# Designing a nanobody against the cyanophage Pam3 plug protein gp18

The target is a gp18 domain-containing protein from the baseplate plug of cyanophage Pam3, and the sequence here may cover just one domain. The site is a set of beta strands and their neighboring loops, with both hydrophobic and acidic side chains.

Target sequence: MTIEEIPLTADNQQFSITLAGTTWQVRILWRGSCWVMDLQDERGEALVSGLPLVTGVDLLAQYAWLQPGIKLIVVCDANGQDYPTQTDLGSSSHLVVITE

Starting nanobody (VHH, 119 residues): QLQLQESGPGLVKPSETLSLTCTVSGGSVSAPSVIWGWIRQPPGKGLEWIGHIFNGKYTLYEPSLENRVTISVDTSKNQFSLKLSSVTAADTAVYYCARHSLKESSEHRGQGTLVTVSS

Computed backbone of the complex, before any changes:
């Protein structure tokens, strides 16, 4: 089991990442009250859209059919903080990959 | 120096609750950007993830154990704990506590403690 942070910034962003042997296109957008994530496969097919970045869950739990081989969690440094703020993404709030 | 030490009974009767404590020294259980976890290794098998606690309250458990497991933190004692209810012989394993620091990109693991479930 490994635990690693996906480095983000507090900006709208899009990038490719390989997780457990699978390449994903990732888009992170601020939607005025929360950050959301969109996932596409390497061919650009939409897999997950509008997934809110919130603590306390595996973000991919509902998408077992993707067989991602990973869990994605959000960790906020401040106790009791349930989601990243507009400005703390990548600094005091973290997107974390857990690989089995 | 940061150290993790597991403690608790080495023998637990079937149907009872296994209870372990991880004592943290050389660091704080409340440290930011840290994920605290429990893993186990049954005899002759690989490591099995049990669960994590982060931000002092959020837990994520292995789905097959979710109904029986509780991980919690005691900041006053600088400890975190594992409770596994309704144990059977299948829960016999070496149990490890672990600390994952996101800032340092590092893992620290205790030495492990054997818990035997036997009648």
């Amino acid at each position: 089991m490994t635990i690693e942070e996906i480095p983000l910034t507090a900006d709208n962003q899009q990038f490719s990442i390989t997780l457990a042997g699978t390449t994903w296109q990732v888009r992170i957008l601020w939607r005025g009250s929360c950050w959301v994530m969109d996932l596409q496969d390497e061919r650009g097919e939409a897999l997950v859209s509008g997934l809110p970045l919130v603590t306390g869950v595996d973000l991919l739990a509902q998408y077992a059919w993707l067989q991602p081989g990973i869990k994605l969690i959000v960790v906020c440094d401040a106790n009791g903080q349930d989601y990243p703020t507009q400005t703390d993404l990548g600094s005091s709030s973290h997107l974390v990959v857990i690989t089995e | 120096q940061l150290q993790l030490q597991e403690s608790g009974p080495g023998l637990v009767k079937p149907s009872e609750t296994l209870s372990l404590t991880c004592t943290v020294s050389g660091g704080s259980v409340s440290a930011p950007s840290v994920i605290w976890g429990w893993i186990r290794q049954p005899p002759g098998k690989g490591l099995e993830w049990i669960g994590h606690i982060f931000n002092g309250k959020y837990t994520l458990y292995e789905p097959s154990l979710e109904n029986r497991v509780t991980i919690s933190v005691d900041t006053s004692k600088n400890q975190f704990s594992l409770k596994l209810s309704s144990v059977t012989a299948a829960d016999t394993a070496v149990y490890y506590c672990a600390r994952h620091s996101l800032k340092e990109s590092s893992e620290h693991r205790g030495q492990g403690t054997l818990v035997t479930v036997s009648s």

Numbering runs sequentially along each chain, without an antibody scheme. All structures and binding effects below are computed, not measured.

At the start, the binder's F54 lies against target G56, I73 and V75, and its L102 covers target V75, H94 and V96. Binder H52 and H100 meet target I3, while S33 hydrogen bonds to target D77 and H94. Each design is compared with the baseline, meaning the best design so far.

## Design 1

Two CDR2 edits, H to Y at position 52 and F to H at position 54, give a predicted gain. Residue 52 moves from target M1 and I3 to I73 and I98, plausibly a good hydrophobic bed for its larger ring. Residue 54 keeps target V75 but trades G56 and I73 for T55, and binder N55 adds a hydrogen bond to the target A78 backbone. Neither edit is isolated, and both enter the baseline.

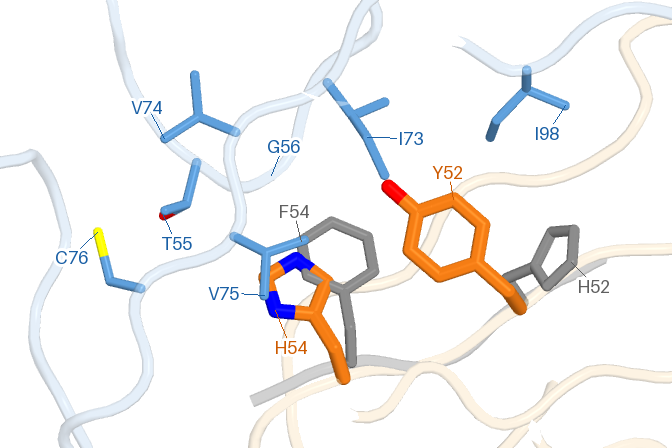
F to H at position 54 and H to Y at position 52 (old side chains gray, new orange), with target T55, I73, V75 and I98 in blue. These views use one predicted model apiece and draw its polar contacts as dashes; the text follows the consensus of the predictions, so the two can differ.

## Design 2

Y to F at position 52 in CDR2, with K to R at position 103 in CDR3, scores about level with the baseline. F52 touches target I73 and I98 as tyrosine does, suggesting the hydroxyl is dispensable. R103 turns a glancing contact with target D77 into a salt bridge, and binder W49 gains target K71 and E100. The contacts don't explain why these additions bring no benefit. The baseline stays.

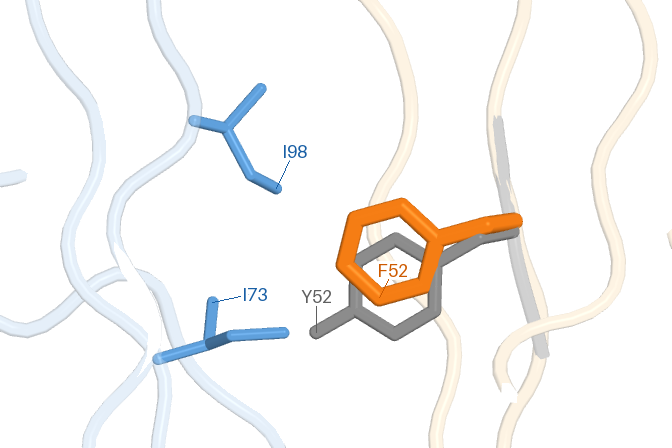
Y to F at position 52, beside target I73 and I98.

## Design 3

S to R at position 33 in CDR1 and Y to R at position 58 in CDR2 produce a large predicted loss, with no reliable placement of the binder. In the baseline, S33 hydrogen bonds to target D77 and H94, while Y58 rests on target T55 and G56 and bonds to Q81 and D82. Arginine may be too long here despite the nearby acids. Both edits are dropped.

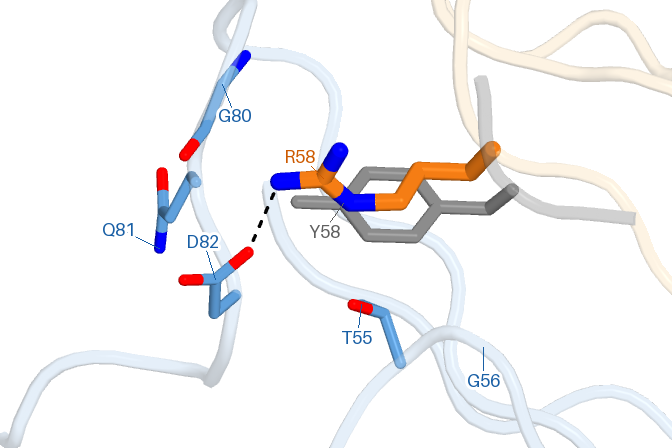
Y to R at position 58, near target T55, G56, Q81 and D82.

## Design 4

CDR1 takes P to M at position 32 and I to L at position 35, while CDR2 takes H to L at position 54 and K to D at position 57. The calculation strongly disfavors the set and finds no dependable complex. Baseline P32 touches target D77, and I35 and H54 share target V75. An aspartate at binder position 57 could repel target D82, but the four effects can't be separated. None is kept.

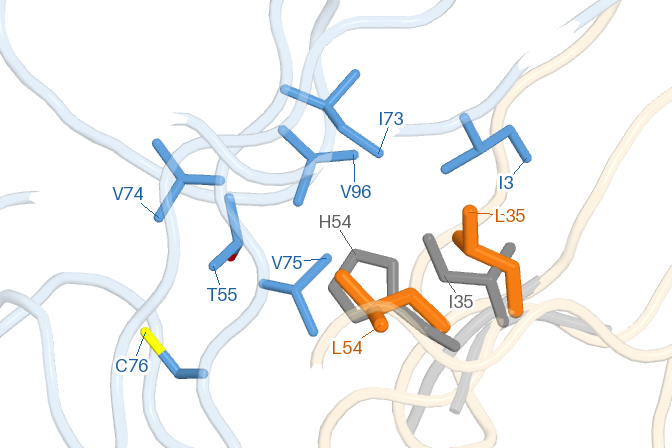
H to L at position 54 and I to L at position 35, laid onto the baseline pose near target I3, T55, V75 and V96.

## Design 5

This design combines Y to H at position 52, H to Y at position 54 and Y to Q at position 58 in CDR2 with L to I at position 102 in CDR3. It scores above the baseline, and all four edits carry forward.

Y54 keeps target V75 and hydrogen bonds to D77, a natural role for a ring with a polar tip. Q58 gives up tyrosine's contacts to bond with the target C76 backbone, and binder N55 reaches the target D77 backbone. These gains may outweigh the costs: H52 only grazes target I73 and I98, I102 loses target V75, and CDR1 largely releases target D77.

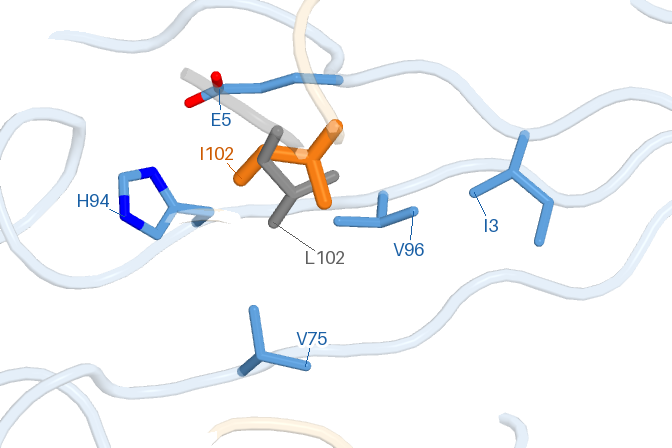
L to I at position 102, with target V75, H94 and V96.

## Design 6

L to F at position 60 in CDR2, paired with E to Q at position 107 in CDR3, is favored by the calculation. Where L60 reaches only target V57, F60 spans V57, D58, K71 and I73. E107 has no steady partner, but Q107 lies against target I3 and hydrogen bonds to its backbone. The broader ring and the neutral amide, which can donate a hydrogen bond, could each contribute. Both join the baseline.

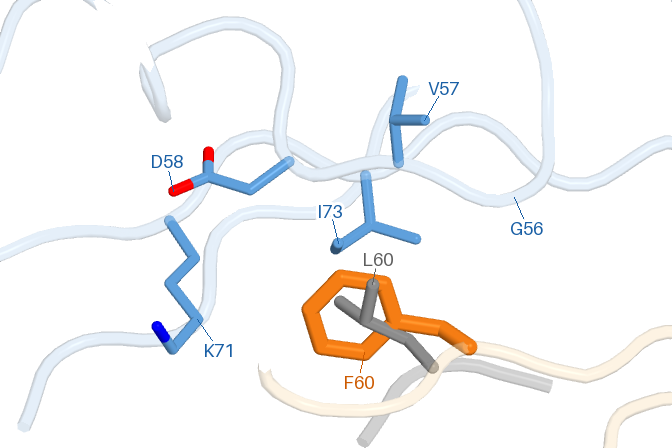
L to F at position 60, among target V57, D58, K71 and I73.

## Design 7

A single CDR2 edit, Y to M at position 54, scores far below the baseline and leaves the binding mode uncertain. Y54 lies on target V75 and hydrogen bonds to D77. Methionine is hydrophobic but has neither a rigid ring nor a hydroxyl, so one or both probably matter here. Y54 stays.

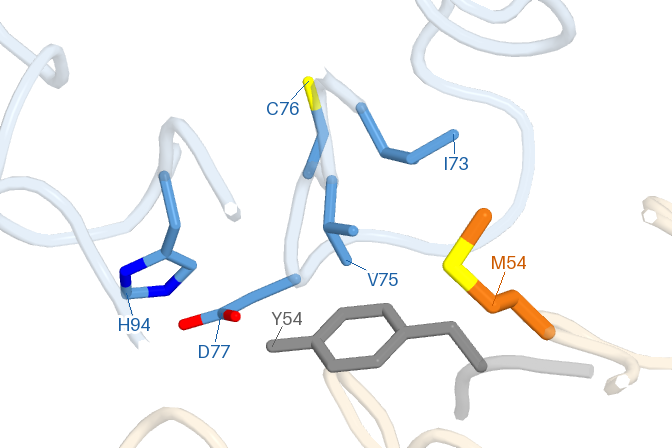
Y to M at position 54, near target V75, C76 and D77.

## Design 8

In CDR1, S to F at position 33 and I to Y at position 35 bring a large predicted loss. Baseline S33 only brushes target D77, and I35 sits on target V96. Two aromatic rings may overcrowd this edge, though there is no trustworthy pose in which to check. Neither edit is retained.

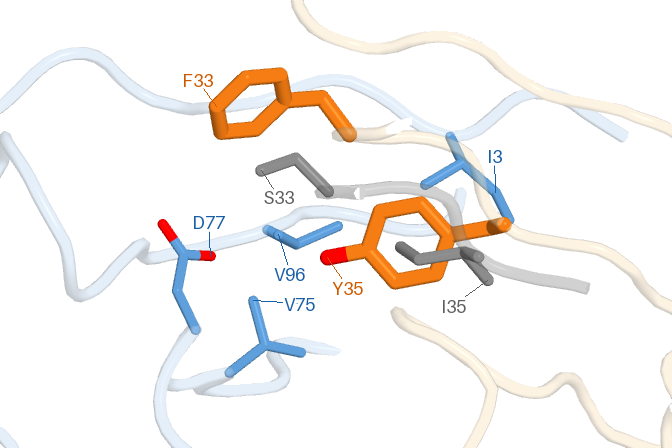
I to Y at position 35 and S to F at position 33, with target I3, V75, D77 and V96.

## Design 9

H to F at position 52 in CDR2 and I to L at position 102 in CDR3 leave the prediction essentially unchanged. F52 extends from target I73 to V75 and I98, and L102 adds target V96 to H94, while binder Q107 loses its packing against target I3. Both replacements seem tolerated, but more hydrophobic contact is not automatically a gain. The baseline holds.

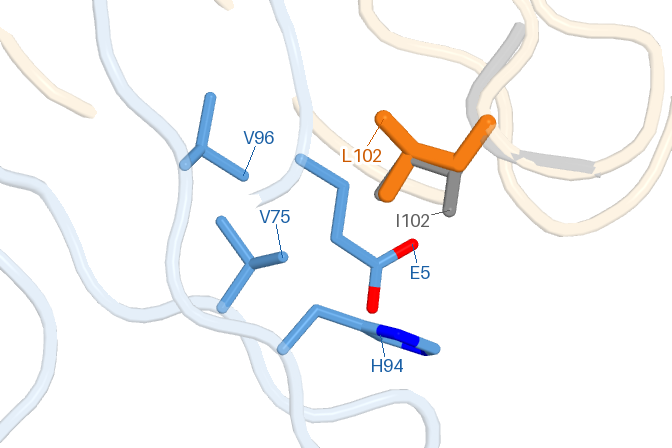
I to L at position 102, beside target E5, V75, H94 and V96.

## Design 10

Four CDR2 edits come together: H to I at position 52, Y to I at position 54, N to R at position 55 and T to S at position 59. They score far below the baseline and are discarded.

The binder shifts, with I52 leaving target I73 for M1 and I98. I54 keeps target V75 but cannot replace tyrosine's bond to D77, and S59 loses a faint contact with target G56. R55 hydrogen bonds along target C76 to N79, apparently too little to compensate for two lost rings.

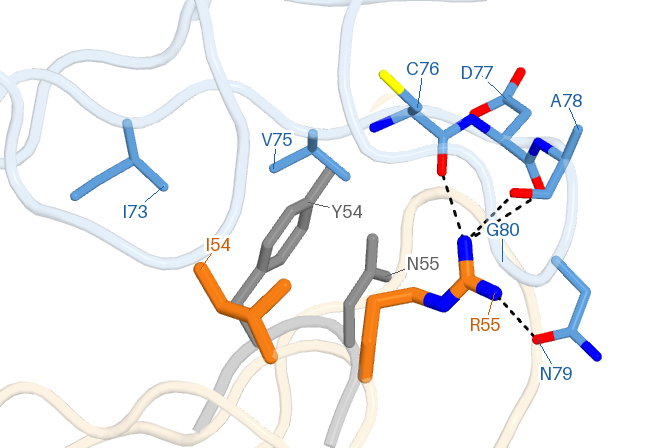
N to R at position 55 and Y to I at position 54, with the old binder laid onto the new pose near target V75 to N79.

## Design 11

The edits are Q to Y at position 58 and F to L at position 60 in CDR2, plus H to Y at position 100 and Q to D at position 107 in CDR3. The result is a large predicted loss without a credible pose. In the baseline, Q58 and Q107 bond to the target backbone at C76 and I3, F60 covers the patch around target V57, and H100 touches target I3. No single edit can be blamed, and the baseline stands.

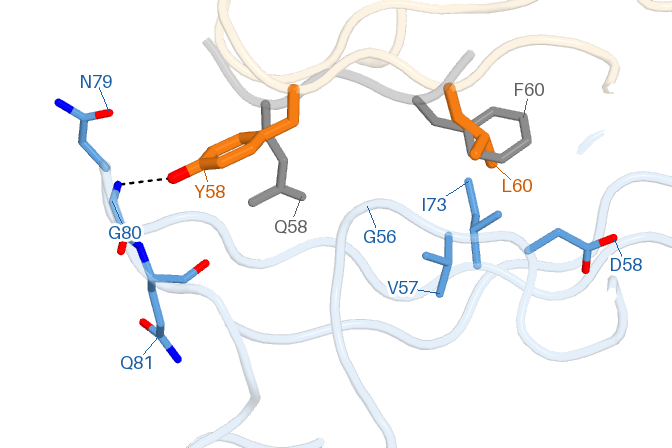
Q to Y at position 58 and F to L at position 60, near target V57, D58, I73 and Q81.

## Design 12

On its own, H to Y at position 100 in CDR3 yields a predicted gain. H100 touches only target I3, whereas Y100 also lies along E4 and hydrogen bonds to the E5 backbone. Its longer reach probably suits this strand, and the loss in design 11 likely comes from the other edits or their combination. Y100 enters the baseline.

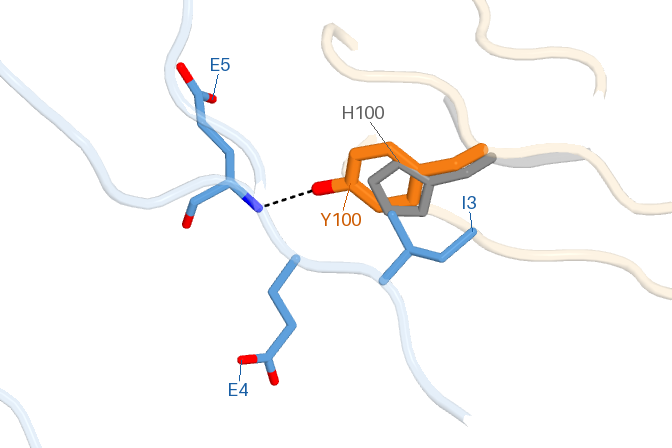
H to Y at position 100, alongside target I3, E4 and E5.

## Design 13

H to N at position 52 and Y to N at position 54, both in CDR2, are strongly disfavored by the calculation, which cannot settle on a complex. The baseline's two rings cover target I73, V75 and C76, with Y54 bonding to target D77. Short polar amides probably cover this hydrophobic strand poorly. Both rings stay.

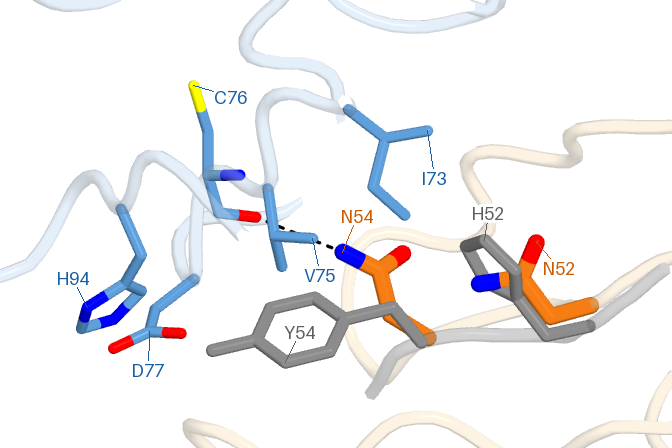
Y to N at position 54 and H to N at position 52, facing target I73, V75 and D77.

## Design 14

With F to L at position 60 in CDR2 and Q to D at position 107 in CDR3, the design scores far below the baseline. L60 retains only target V57, and D107 loses the backbone bond to target I3, merely grazing M1. This roughly reverses design 6, again without separating the two positions. The pair is dropped.

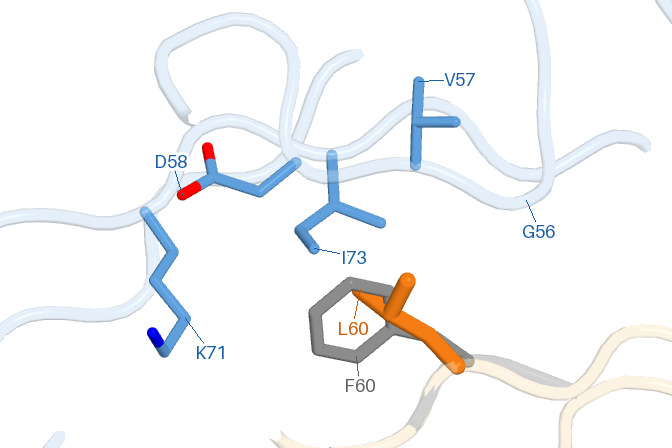
F to L at position 60, with target V57, D58, K71 and I73.

## Design 15

Edits span all three CDRs: S to Y at position 33, I to Y at position 35, F to I at position 60 and Y to R at position 100. A large predicted loss follows, with no reliable structure. CDR1 gains bulk near target D77 and V96, as in design 8, while the rings against target V57 and I3 disappear. Either change could be responsible, and nothing carries forward.

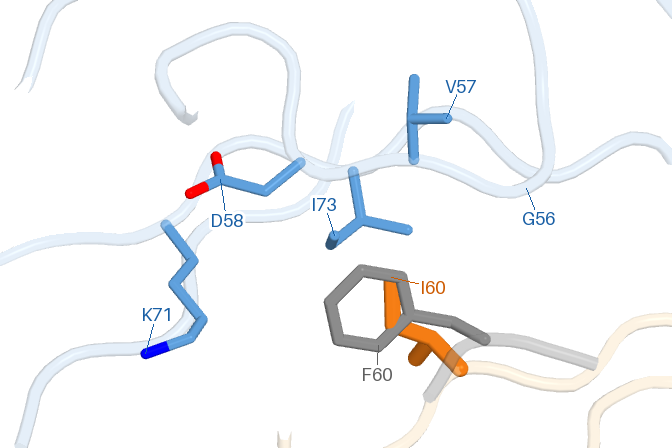
F to I at position 60, near target V57, D58, K71 and I73.

## Design 16

Q to Y at position 107 in CDR3 makes no clear difference to the prediction. Glutamine's hydrogen bond to the target I3 backbone gives way to a ring lying against the same residue. Packing can apparently stand in for that bond. The baseline keeps Q107.

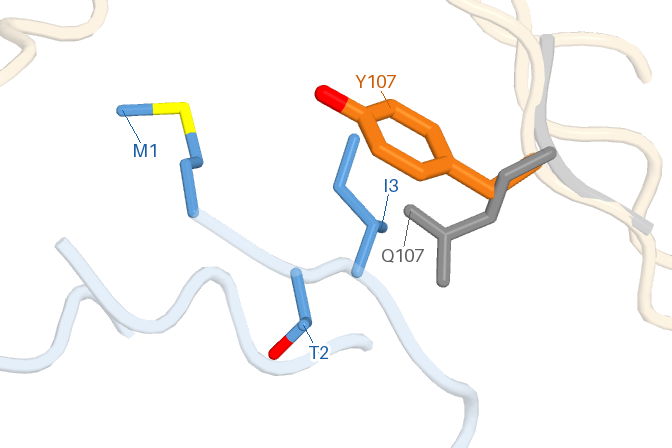
Q to Y at position 107, beside target M1, T2 and I3.

## Design 17

S to G at position 33 in CDR1 and N to V at position 55 in CDR2 are heavily disfavored by the calculation. G33 loses a marginal contact with target D77, and V55 loses asparagine's hydrogen bond to that residue's backbone. The missing bond is a plausible cause, though glycine may also loosen CDR1. Neither edit is kept.

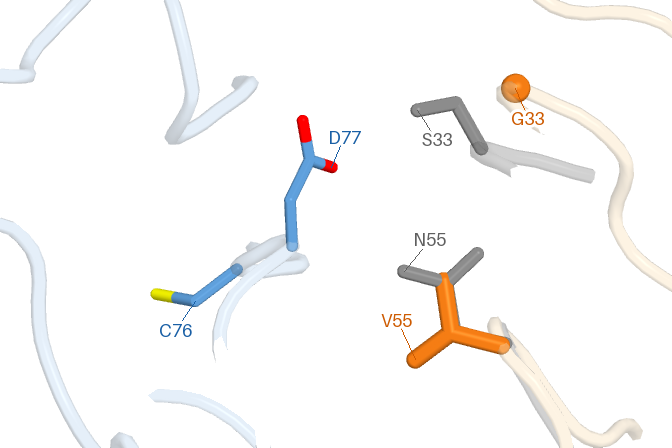
N to V at position 55 and S to G at position 33, near target C76 and D77.

## Design 18

In CDR2, H to V at position 52 and F to L at position 60 give a large predicted loss. V52 leaves target I73 and scarcely reaches M1, while L60 again holds only target V57. Both smaller side chains thus abandon target I73, which may explain the result. The baseline is unchanged.

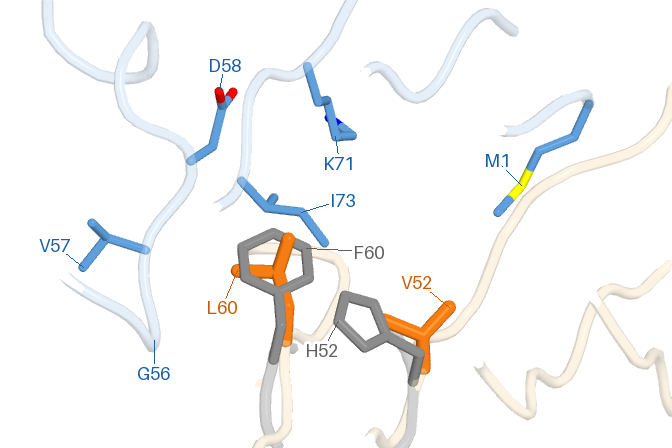
F to L at position 60 and H to V at position 52, with target M1, V57, K71 and I73.

## Design 19

Y to F at position 54, K to G at position 57 and Q to K at position 58 in CDR2 accompany Q to D at position 107 in CDR3. The design scores far below the baseline, lacks a convincing pose and is set aside. The edits replace the side chains that bond to target D77, C76 and I3, along with a lysine resting on target N79. The loss can't be assigned to the missing Y54 hydroxyl alone.

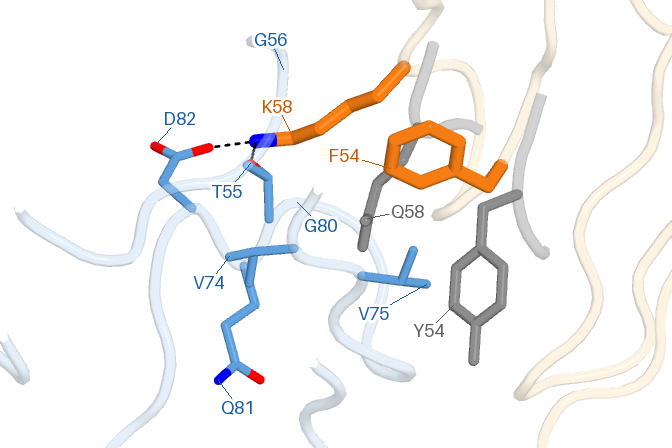
Q to K at position 58 and Y to F at position 54, near target T55, G56, V75 and D82.

## The best design and what this target wants

Design 12 is the best overall, scoring far above the start with a confidently predicted interface.

Final sequence: QLQLQESGPGLVKPSETLSLTCTVSGGSVSAPSVIWGWIRQPPGKGLEWIGHIYNGKQTFYEPSLENRVTISVDTSKNQFSLKLSSVTAADTAVYYCARYSIKESSQHRGQGTLVTVSS

It differs from the start by carrying Y54, Q58, F60, Y100, I102 and Q107, while position 52 is back to histidine.

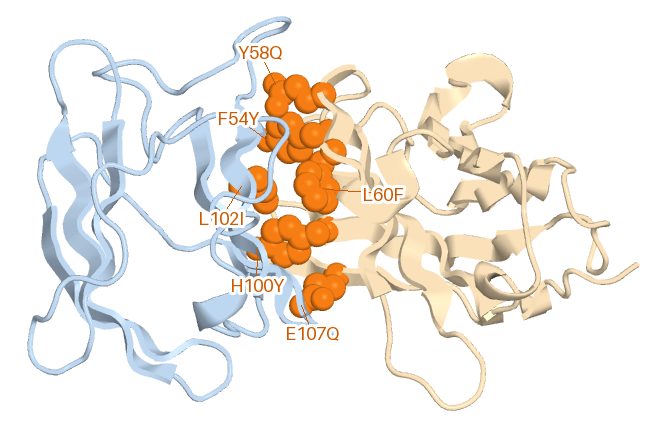
The whole final complex, with the target pale blue, the binder pale orange and side chains that differ from the start as orange spheres.

The predictions favor aromatic rings over the target's hydrophobic strands, bordered by hydrogen bonds to its backbone. Single edits give the firmest support to two binder tyrosines: Y54, spanning target V75 to D77, and Y100, running along target I3 to E5. F60, bridging target V57, D58, K71 and I73, also looks favored, though it always changes alongside other positions.

Around that core, binder amides N55, Q58 and Q107 bond to the target backbone at D77, C76 and I3, respectively, and I35 rests on target V96. The framework contributes too: I39, L47 and W49 gather around target M1, and E62 forms a salt bridge with target K71. The calculation tolerates histidine or phenylalanine at binder position 52, isoleucine or leucine at 102, and glutamine or tyrosine at 107.

The predictions disfavor methionine at binder position 54. On the weaker evidence of combined edits, they also argue against giving up the rings at 52, 54 or 60, adding bulk at 33 and 35, replacing N55, and placing a positive charge at 58 or aspartate at 107.